The target is a glycine/D-amino acid oxidase-like deaminating enzyme from Rhizobium, possibly just one domain of it.

Target sequence: MALHLWTKPVTVEARATGGRIRIPSPDRALEYMMNEWPTLEEGQAYKEAKQAMLDAAEGNIDPESARQAFIAALEEGEVYVFDK

Starting antibody Fv, with heavy (H:) and light (L:) chains each numbered sequentially: VH: EVQLQESGPSLVKPSQTLSLTCSVTGDSIIGYWWSWIRKFPGNKLEYMGYIKNPRGTIYHPSLKSRISITRDTSKNQYYLQLNSVTTEDTATYYCARRVDEYWGQGTSVTVSS VL: DIVLTQSPATLSVTPGDSVSLSCRASQSIDLFLHWYQQKSHESPRLLIKYALLQQSGIPSRFSGSGSGTDFTLSINSVETEDFGMYFCQQVFDHEFTFGGGTKLEIK

This is the structural model for those sequences.
């Protein structure tokens, strides 16, 4: 498994602690979605983003396309994103 | 390093409530999903449910009427409560961080008269 | 409900053999399947995440393949420490269902 970093990480709010979480890669994004996601509601953008993170980790899609899919899931889940 | 440790009774009588504690060290429980899993005699695993916060719980449909998972962030612990147990609830119970590598060692619980 | 069917139930081999363990899902779960090893009286040990991603510290002889409904855990050149139970787990929906397991035992 190769680590693929986004040139521009995604920084999100951490509602439970009041801090920020820096998400620099599709692998970390998938971990966040699976283990740290703030709600139980998983809409269409969430489902698409999960697949996009796996596809990017395997080199099957463009990393920036995966990053945008992740941001769309965060927006669907009403998680504030810093520095889009 | 995150470590999980189950504690509670090893013997419970039918119709009573099984109560277990998972103590988490090495990191705060805040911000993650935490689960209970059990392994029956015969090597069958059942994912019982998980919790992130007081309003964020999910339970296996077959247990929904009698299971409760709660947490105490000041003690860095989370809990399983299973009501109205029968001999079919005899199992080894594990706490784990949801879909992750961090599992407790498990605690054996026998439901018997 | 998603049902995972593991086969065979028991697999008897000699150390050095290469083996494949099967997990079949009742509906497509894309890549959302994990593999665990569990030895007697131990907690499950995560081997493979998301069908394909070997965990840090897991020997390279373990590999995962498949997607959709058909998944395989491969062990190249089984070693004596590999004997035990193997479980697949779907992480596609909220139930996180386990398969029934495959026992890998010495012939």
């Amino acid at each position: 498994m190769a680590l693929h970093l986004w040139t521009k990480p995604v920084t999100v709010e951490a509602r439970a602690t009041g801090g920020r979480i820096r998400i620099p890669s599709p692998d970390r994004a998938l971990e966040y979605m699976m283990n740290e996601w703030p709600t139980l509601e998983e809409g269409q953008a969430y489902k698409e983003a999960k697949q996009a993170m796996l596809d990017a980790a395997e080199g099957n899609i463009d990393p920036e396309s995966a990053r945008q899919a992740f941001i769309a899931a965060l927006e669907e889940g009403e998680v504030y994103v810093f520095d889009k | 390093e995150v470590q999980l440790q189950e504690s509670g009774p090893s013997l419970v009588k039918p119709s009573q409530t099984l109560s277990l504690t998972c103590s988490v060290t090495g990191d705060s429980i805040i911000g993650y999903w935490w689960s209970w899993i059990r392994k029956f005699p015969g090597n069958k695993l059942e994912y019982m449910g998980y919790i992130k916060n007081p309003r964020g719980t999910i339970y296996h449909p077959s247990l929904k009427s009698r299971i409760s998972i709660t947490r105490d962030t000041s003690k860095n612990q989370y809990y399983l409560q299973l009501n109205s147990v029968t001999t079919e609830d005899t199992a080894t119970y594990y706490c784990a961080r949801r879909v992750d590598e961090y599992w407790g060692q498990g605690t054996s619980v026998t439901v018997s008269s | 409900d998603i049902v995972l069917t593991q086969s065979p139930a028991t697999l008897s081999v000699t150390p050095g053999d290469s083996v494949s363990l099967s997990c079949r899902a009742s509906q497509s779960i894309d890549l959302f399947l994990h593999w665990y090893q569990q030895k007697s009286h131990e907690s499950p040990r995560l081997l493979i995440k998301y069908a394909l991603l070997q965990q840090s510290g897991i020997p390279s002889r373990f590999s995962g393949s498949g997607s959709g409904t058909d998944f395989t855990l491969s062990i190249n050149s089984v070693e004596t420490e590999d004997f035990g139970m193997y479980f697949c787990q779907q992480v596609f929906d909220h139930e996180f269902t386990f398969g029934g397991g495959t026992k890998l035992e010495i012939k």

Nothing here is measured in a lab: every structure and every effect comes from a computer model's prediction of the interface.

## Variant 1: L:L31Y and L:V91A

What happens when L:L31Y in CDR-L1 is combined with L:V91A in CDR-L3?

Prediction: The pair is computed to be unfavorable, and the starting design is kept. Originally, L:Leu31 rests against target Leu54 and L:Val91 against target Met34, both helix residues. The variant cannot be placed reliably, so its contacts are unknown. A bulkier ring at 31 or lost hydrophobic surface at 91 could be responsible.

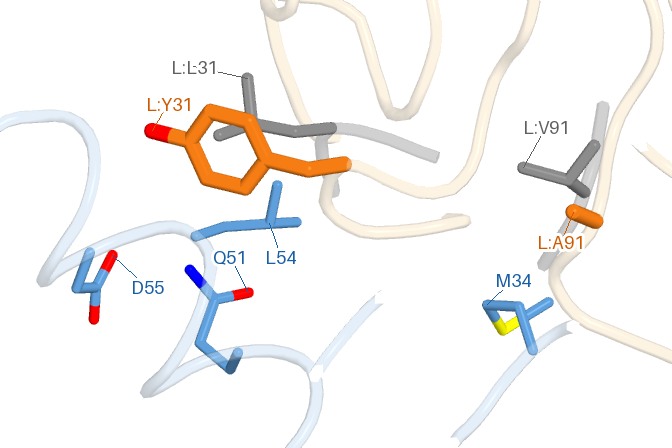
L:L31Y and L:V91A near target Met34, Gln51, Leu54 and Asp55, with old side chains gray, new ones orange and target residues blue. Throughout, dashed lines are the polar contacts of just the one model drawn; a bond that most other predictions lack is treated as absent in the text.

## Variant 2: H:W33D

How does H:W33D, a small acid in place of a large ring in CDR-H1, fare?

Prediction: Predicted affinity decreases, and the replacement is dropped. H:Trp33 lies against target Asn35, Glu36 and Leu40, and hydrogen bonds to the backbone of Asn35 and Trp37. With aspartate, the model finds no dependable binding arrangement. In this design, apparently, nothing makes up for the missing ring.

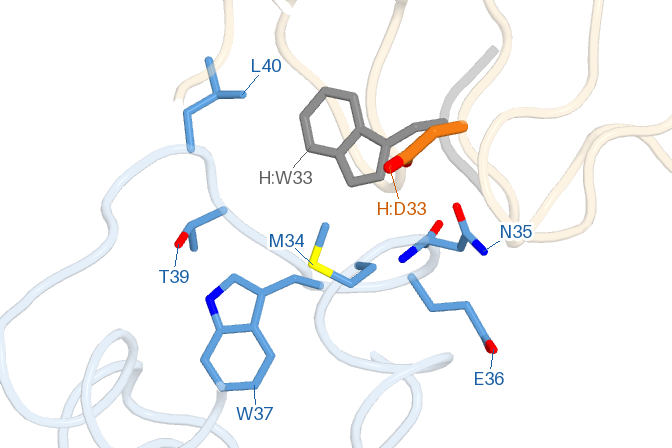
H:W33D laid onto the earlier design's pose, beside target Asn35, Glu36, Trp37 and Leu40.

## Variant 3: L:L53R

What does L:L53R do in CDR-L2?

Prediction: This variant is predicted to bind far better and becomes the best design so far. L:Leu53 contacts only Met1, at the very start of the target chain, whereas L:Arg53 forms a salt bridge with Asp27 on a target helix. L:Phe32 also gains contact with target Gln51. A charge pair on a helix is probably a firmer anchor than a hydrophobic touch at a chain end.

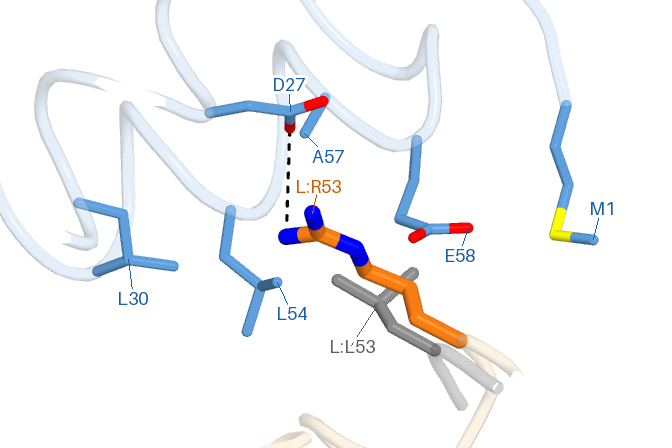
L:L53R with target Met1, Asp27, Leu30 and Leu54.

## Variant 4: L:F32G

What follows when L:F32G removes a CDR-L1 side chain?

Prediction: The replacement is predicted to be strongly deleterious and is discarded. L:Phe32 covers Lys50, Gln51 and Leu54 along a target helix, and the glycine variant has no trustworthy modelled position. Glycine likely leaves that surface uncovered and may also loosen the loop.

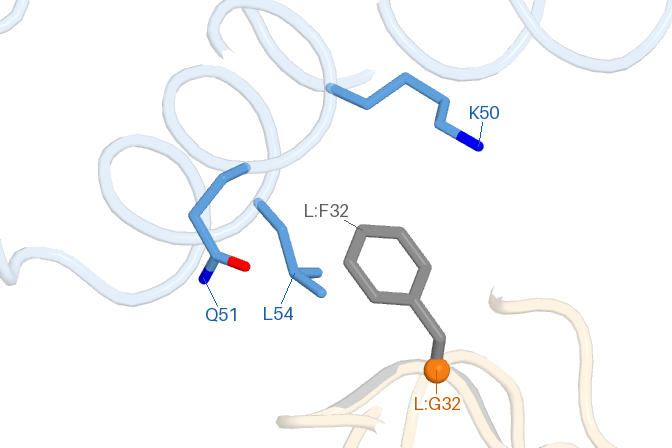
L:F32G laid onto the earlier design's pose, facing target Lys50, Gln51 and Leu54.

## Variant 5: L:L31R

How does a positive charge in CDR-L1, L:L31R, affect the design?

Prediction: It is predicted to boost binding, and it joins L:L53R in the best design so far. L:Arg31 keeps the leucine's contact with target Leu54 and adds salt bridges to Asp55 and Glu58. Arginine seems suited to this helix because its aliphatic stem can lie on the leucine while its charged tip reaches the acids.

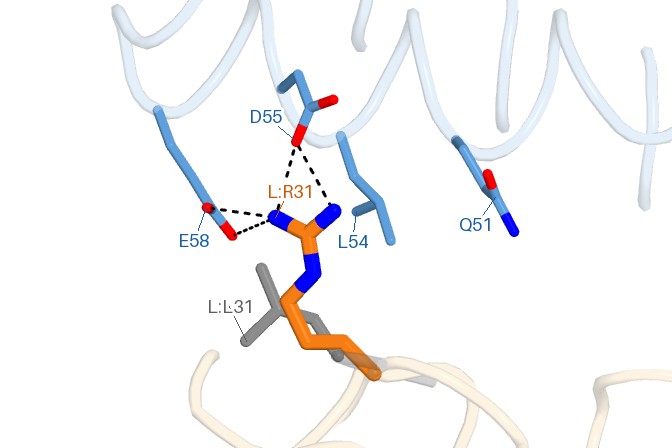
L:L31R among target Gln51, Leu54, Asp55 and Glu58.

## Variant 6: L:F32E and L:F92D

What if L:F32E and L:F92D turn phenylalanines of CDR-L1 and CDR-L3 into acids?

Prediction: Predicted affinity decreases sharply, so this variant is set aside. L:Glu32 forms a salt bridge with target Lys50 and a hydrogen bond with Gln51, but the ring's packing, including that on Leu54, is gone. Position 92 loses its backbone hydrogen bond to Lys50 and finds no lasting partner. The new polar contacts may not repay the lost packing, though the two replacements cannot be judged separately.

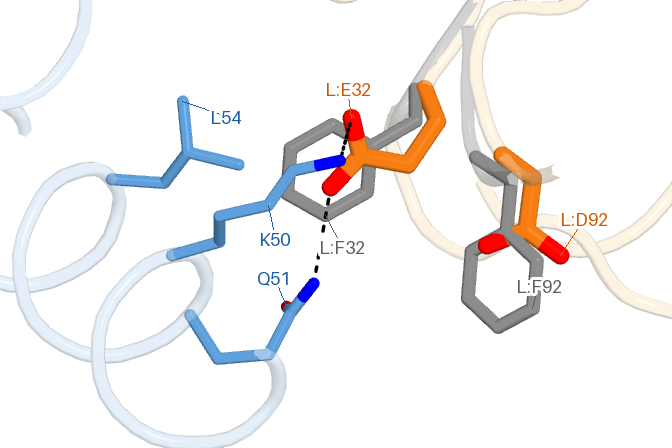
L:F32E and L:F92D with target Lys50, Gln51 and Leu54.

## Variant 7: H:T57L and L:R31N

What is the effect of H:T57L in CDR-H2 together with L:R31N in CDR-L1?

Prediction: The combination is predicted to bind much worse and is not kept. H:Leu57 only grazes target Leu40, as the threonine does. L:Asn31 still touches target Leu54 and hydrogen bonds to Gln51, but the salt bridges to Asp55 and Glu58 vanish, and L:Phe32 slips off Leu54. These light-chain losses plausibly outweigh a new salt bridge from H:Arg98 to target Glu41, although neither replacement is tested alone.

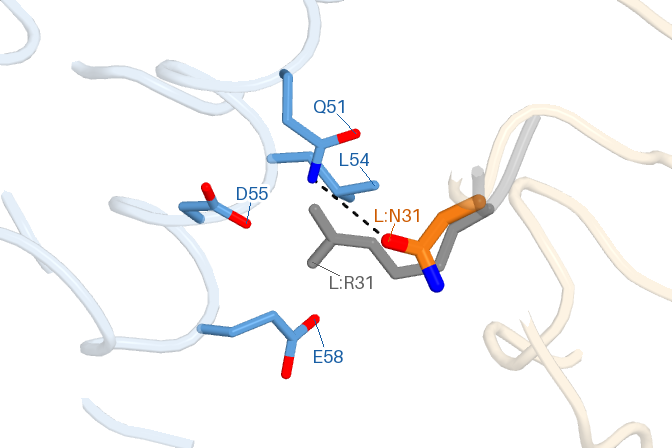
L:R31N beside target Gln51, Leu54, Asp55 and Glu58.

## Variant 8: H:D100V and L:F32W

How does H:D100V in CDR-H3 fare alongside a larger CDR-L1 ring, L:F32W?

Prediction: Together they are predicted to diminish binding, and the best design so far stands. H:Val100 lacks the aspartate's hydrogen bond to target Asn35. L:Trp32 keeps target Lys50 and Leu54 but trades Gln51 for Leu30, and H:Glu101 ends up near the like-charged target Glu31. Any of these shifts could contribute.

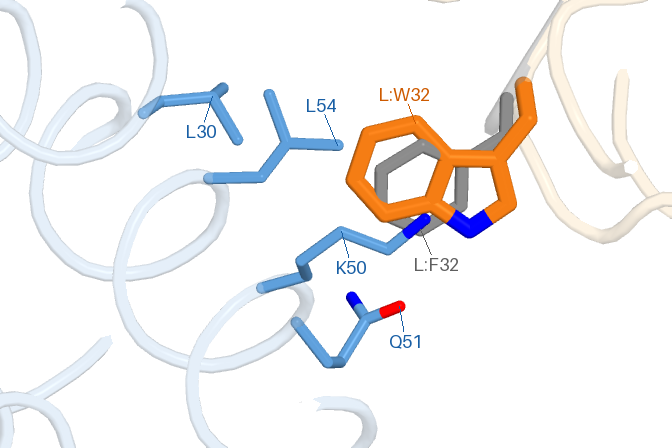
L:F32W with target Leu30, Lys50, Gln51 and Leu54.

## Variant 9: H:W33F and H:D100V

And if H:D100V is paired with H:W33F in CDR-H1?

Prediction: This pair is predicted to be neutral and is not adopted. H:Phe33 keeps the backbone hydrogen bond with target Asn35 and the contact with Leu40, and it leans on Trp37 instead of hydrogen bonding to it. H:Val100 again has no stable partner, while H:Arg98 gains a salt bridge to target Glu42. That valine is tolerated here points tentatively to L:Trp32 as the trouble in variant 8.

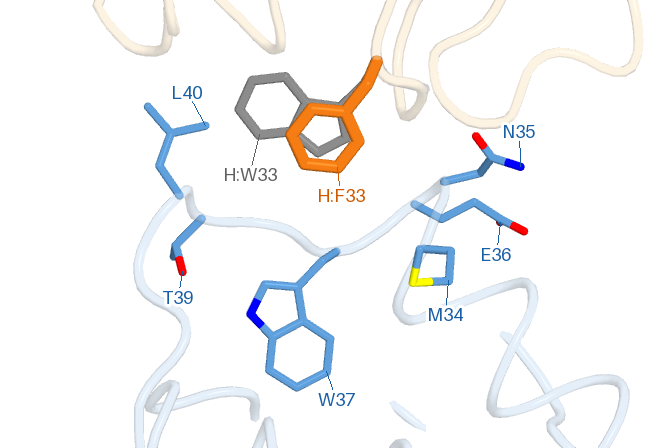
H:W33F against target Asn35, Glu36, Trp37 and Leu40.

## Variant 10: H:G31N

What comes of adding a CDR-H1 side chain with H:G31N?

Prediction: The change is computed to be unfavorable, so glycine stays. H:Gly31 brushes target Asn35 and Glu36, and asparagine merely extends this faint contact to Ala16 and Thr17. The contacts do not explain the decline; the loop may prefer glycine's backbone freedom.

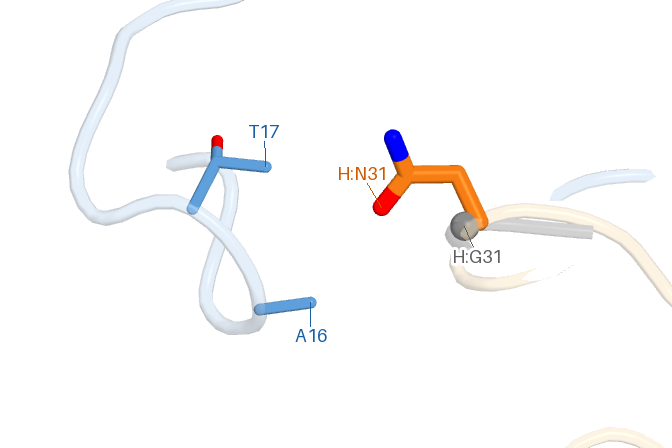
H:G31N near target Ala16 and Thr17.

## Variant 11: L:F32Y and L:F96Y

What do hydroxyl groups do when L:F32Y and L:F96Y add them to CDR-L1 and CDR-L3?

Prediction: The variant is predicted to bind far worse and is dropped. L:Tyr32 stays on target Lys50 and Leu54 and now hydrogen bonds to the side chain and backbone of Gln51. L:Tyr96 just reaches target Met34, where the phenylalanine has no consistent contact. These contacts do not account for so large a loss, though stripping water from either hydroxyl might be costly.

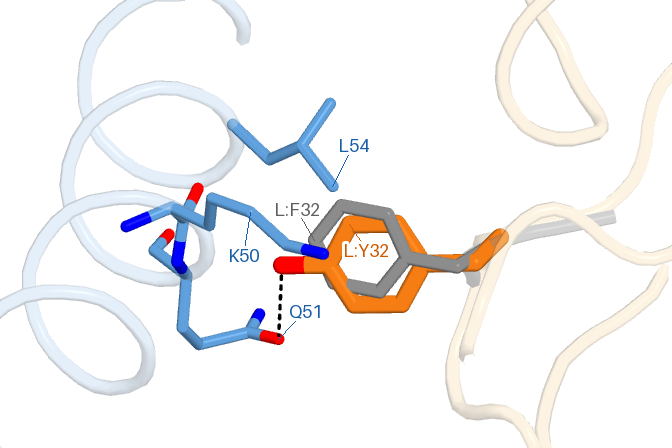
L:F32Y facing target Lys50, Gln51 and Leu54.

## Variant 12: H:T57S

Does trimming a methyl group from CDR-H2 with H:T57S matter?

Prediction: Predicted affinity decreases, and threonine is retained. Serine loses a marginal contact with target Leu40, while H:Arg98 gains a salt bridge to target Glu42 and H:Val99 a backbone hydrogen bond to Asn35. The contacts offer no clear reason for the drop.

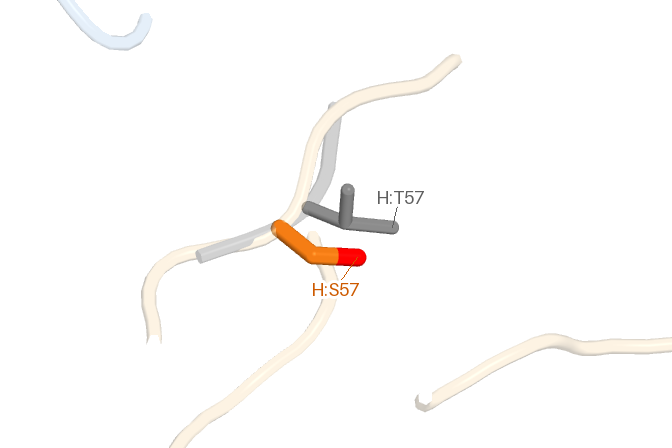
H:T57S, with no target residue close enough to be drawn.

## Variant 13: H:W33D and H:V99N

What happens when H:W33D in CDR-H1 comes with H:V99N in CDR-H3?

Prediction: The pair is predicted to be beneficial, and both enter the best design so far. H:Asp33 gives up the tryptophan's contacts with target Asn35, Trp37 and Leu40 for a salt bridge with Arg15, in a target loop. H:Asn99 keeps the valine's contact with target Met34 and hydrogen bonds to Asn35, as H:Asp100 ceases to. H:Lys52 gains contact with target Thr39 but sits near the like-charged Arg15.

H:W33D alone is predicted to be deleterious in variant 2, so its effect seems to depend on context. H:Asn99 may compensate by holding Asn35, or the light-chain arginines added since may steady the complex.

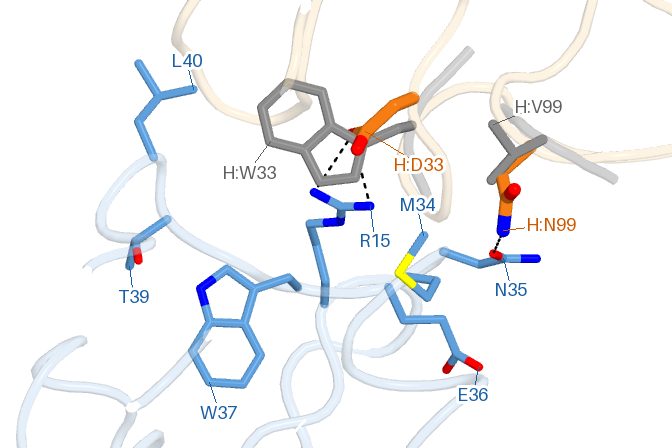
H:W33D and H:V99N with target Arg15, Met34, Asn35, Trp37 and Leu40.

## Variant 14: H:T57S

How does H:T57S behave with H:Asp33 and H:Asn99 in place?

Prediction: This time it is predicted to be neutral, and it is not carried forward. Serine again loses the slight touch on target Leu40. The same lost contact with a different outcome suggests that this contact is not what decides variant 12.

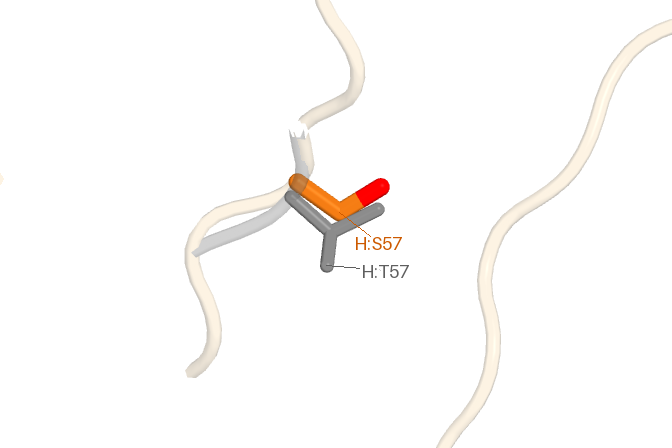
H:T57S in this design, with no target residue near enough to be shown.

## Variant 15: H:P54T and L:F92D

What results from H:P54T in CDR-H2 together with L:F92D in CDR-L3?

Prediction: The combination is computed to be favorable, and both replacements are kept. H:Pro54 contacts only target Arg15, while threonine also reaches Ala16 and Pro38 and hydrogen bonds to the Pro38 backbone. H:Asn53 gains a hydrogen bond to the backbone of target Trp37, and H:Lys52 no longer crowds Arg15.

L:Asp92 preserves the backbone hydrogen bond to target Lys50 and adds a salt bridge to it. In variant 6 it makes neither, perhaps because L:Glu32 takes that lysine. Either replacement here, or both, may supply the gain.

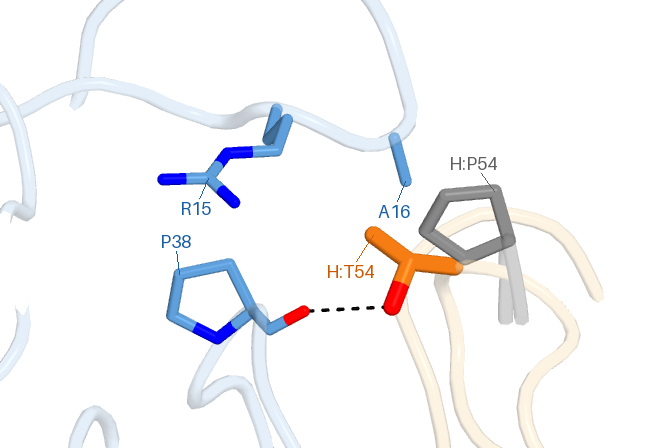
H:P54T beside target Arg15, Ala16 and Pro38.

## The best design overall

Variant 15 is predicted to bind far better than the starting design, with a confidently modelled interface. It carries H:W33D, H:P54T, H:V99N, L:L31R, L:L53R and L:F92D.

Final sequences: VH: EVQLQESGPSLVKPSQTLSLTCSVTGDSIIGYDWSWIRKFPGNKLEYMGYIKNTRGTIYHPSLKSRISITRDTSKNQYYLQLNSVTTEDTATYYCARRNDEYWGQGTSVTVSS VL: DIVLTQSPATLSVTPGDSVSLSCRASQSIDRFLHWYQQKSHESPRLLIKYALRQQSGIPSRFSGSGSGTDFTLSINSVETEDFGMYFCQQVDDHEFTFGGGTKLEIK

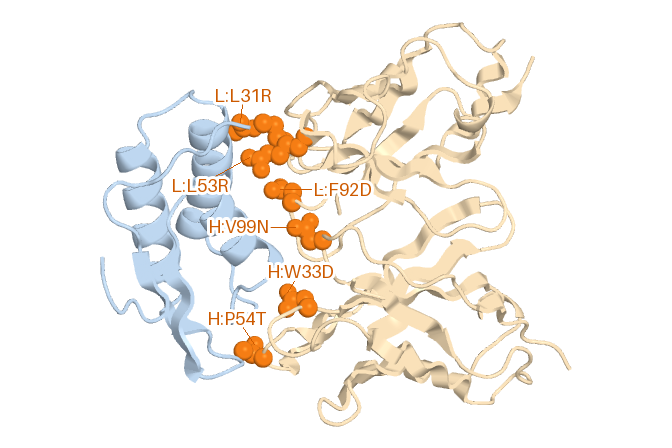
The whole final complex, with the target pale blue, the binder pale orange and side chains that differ from the start as orange spheres.

## What this target wants

On the target's helices, the predictions favor hydrophobic packing bordered by complementary charges. L:Phe32, L:Tyr50 and L:Val91 together cover target Leu30, Met34 and Leu54. Around them, L:Arg53 pairs with target Asp27 and L:Arg31 with Asp55 and Glu58, and these arginines are the only gains isolated by single replacements. L:Asp92 pairs with target Lys50.

Toward Asn35 and the target's loops, the predictions favor compact hydrogen-bonding side chains: H:Asn99 for Asn35, and H:Asn53 and H:Thr54 for the backbone of Trp37 and Pro38. H:Ile58 and L:His94 rest on target Leu40. H:Asp33 is favored only in combination and has no clear contact in the final model.

The predictions argue against replacing L:Phe32, since every variant that does so is computed to bind worse, though only glycine is tried alone. They also disfavor giving up the charge of L:Arg31 or putting asparagine at H:Gly31, and show no benefit from changing H:Thr57.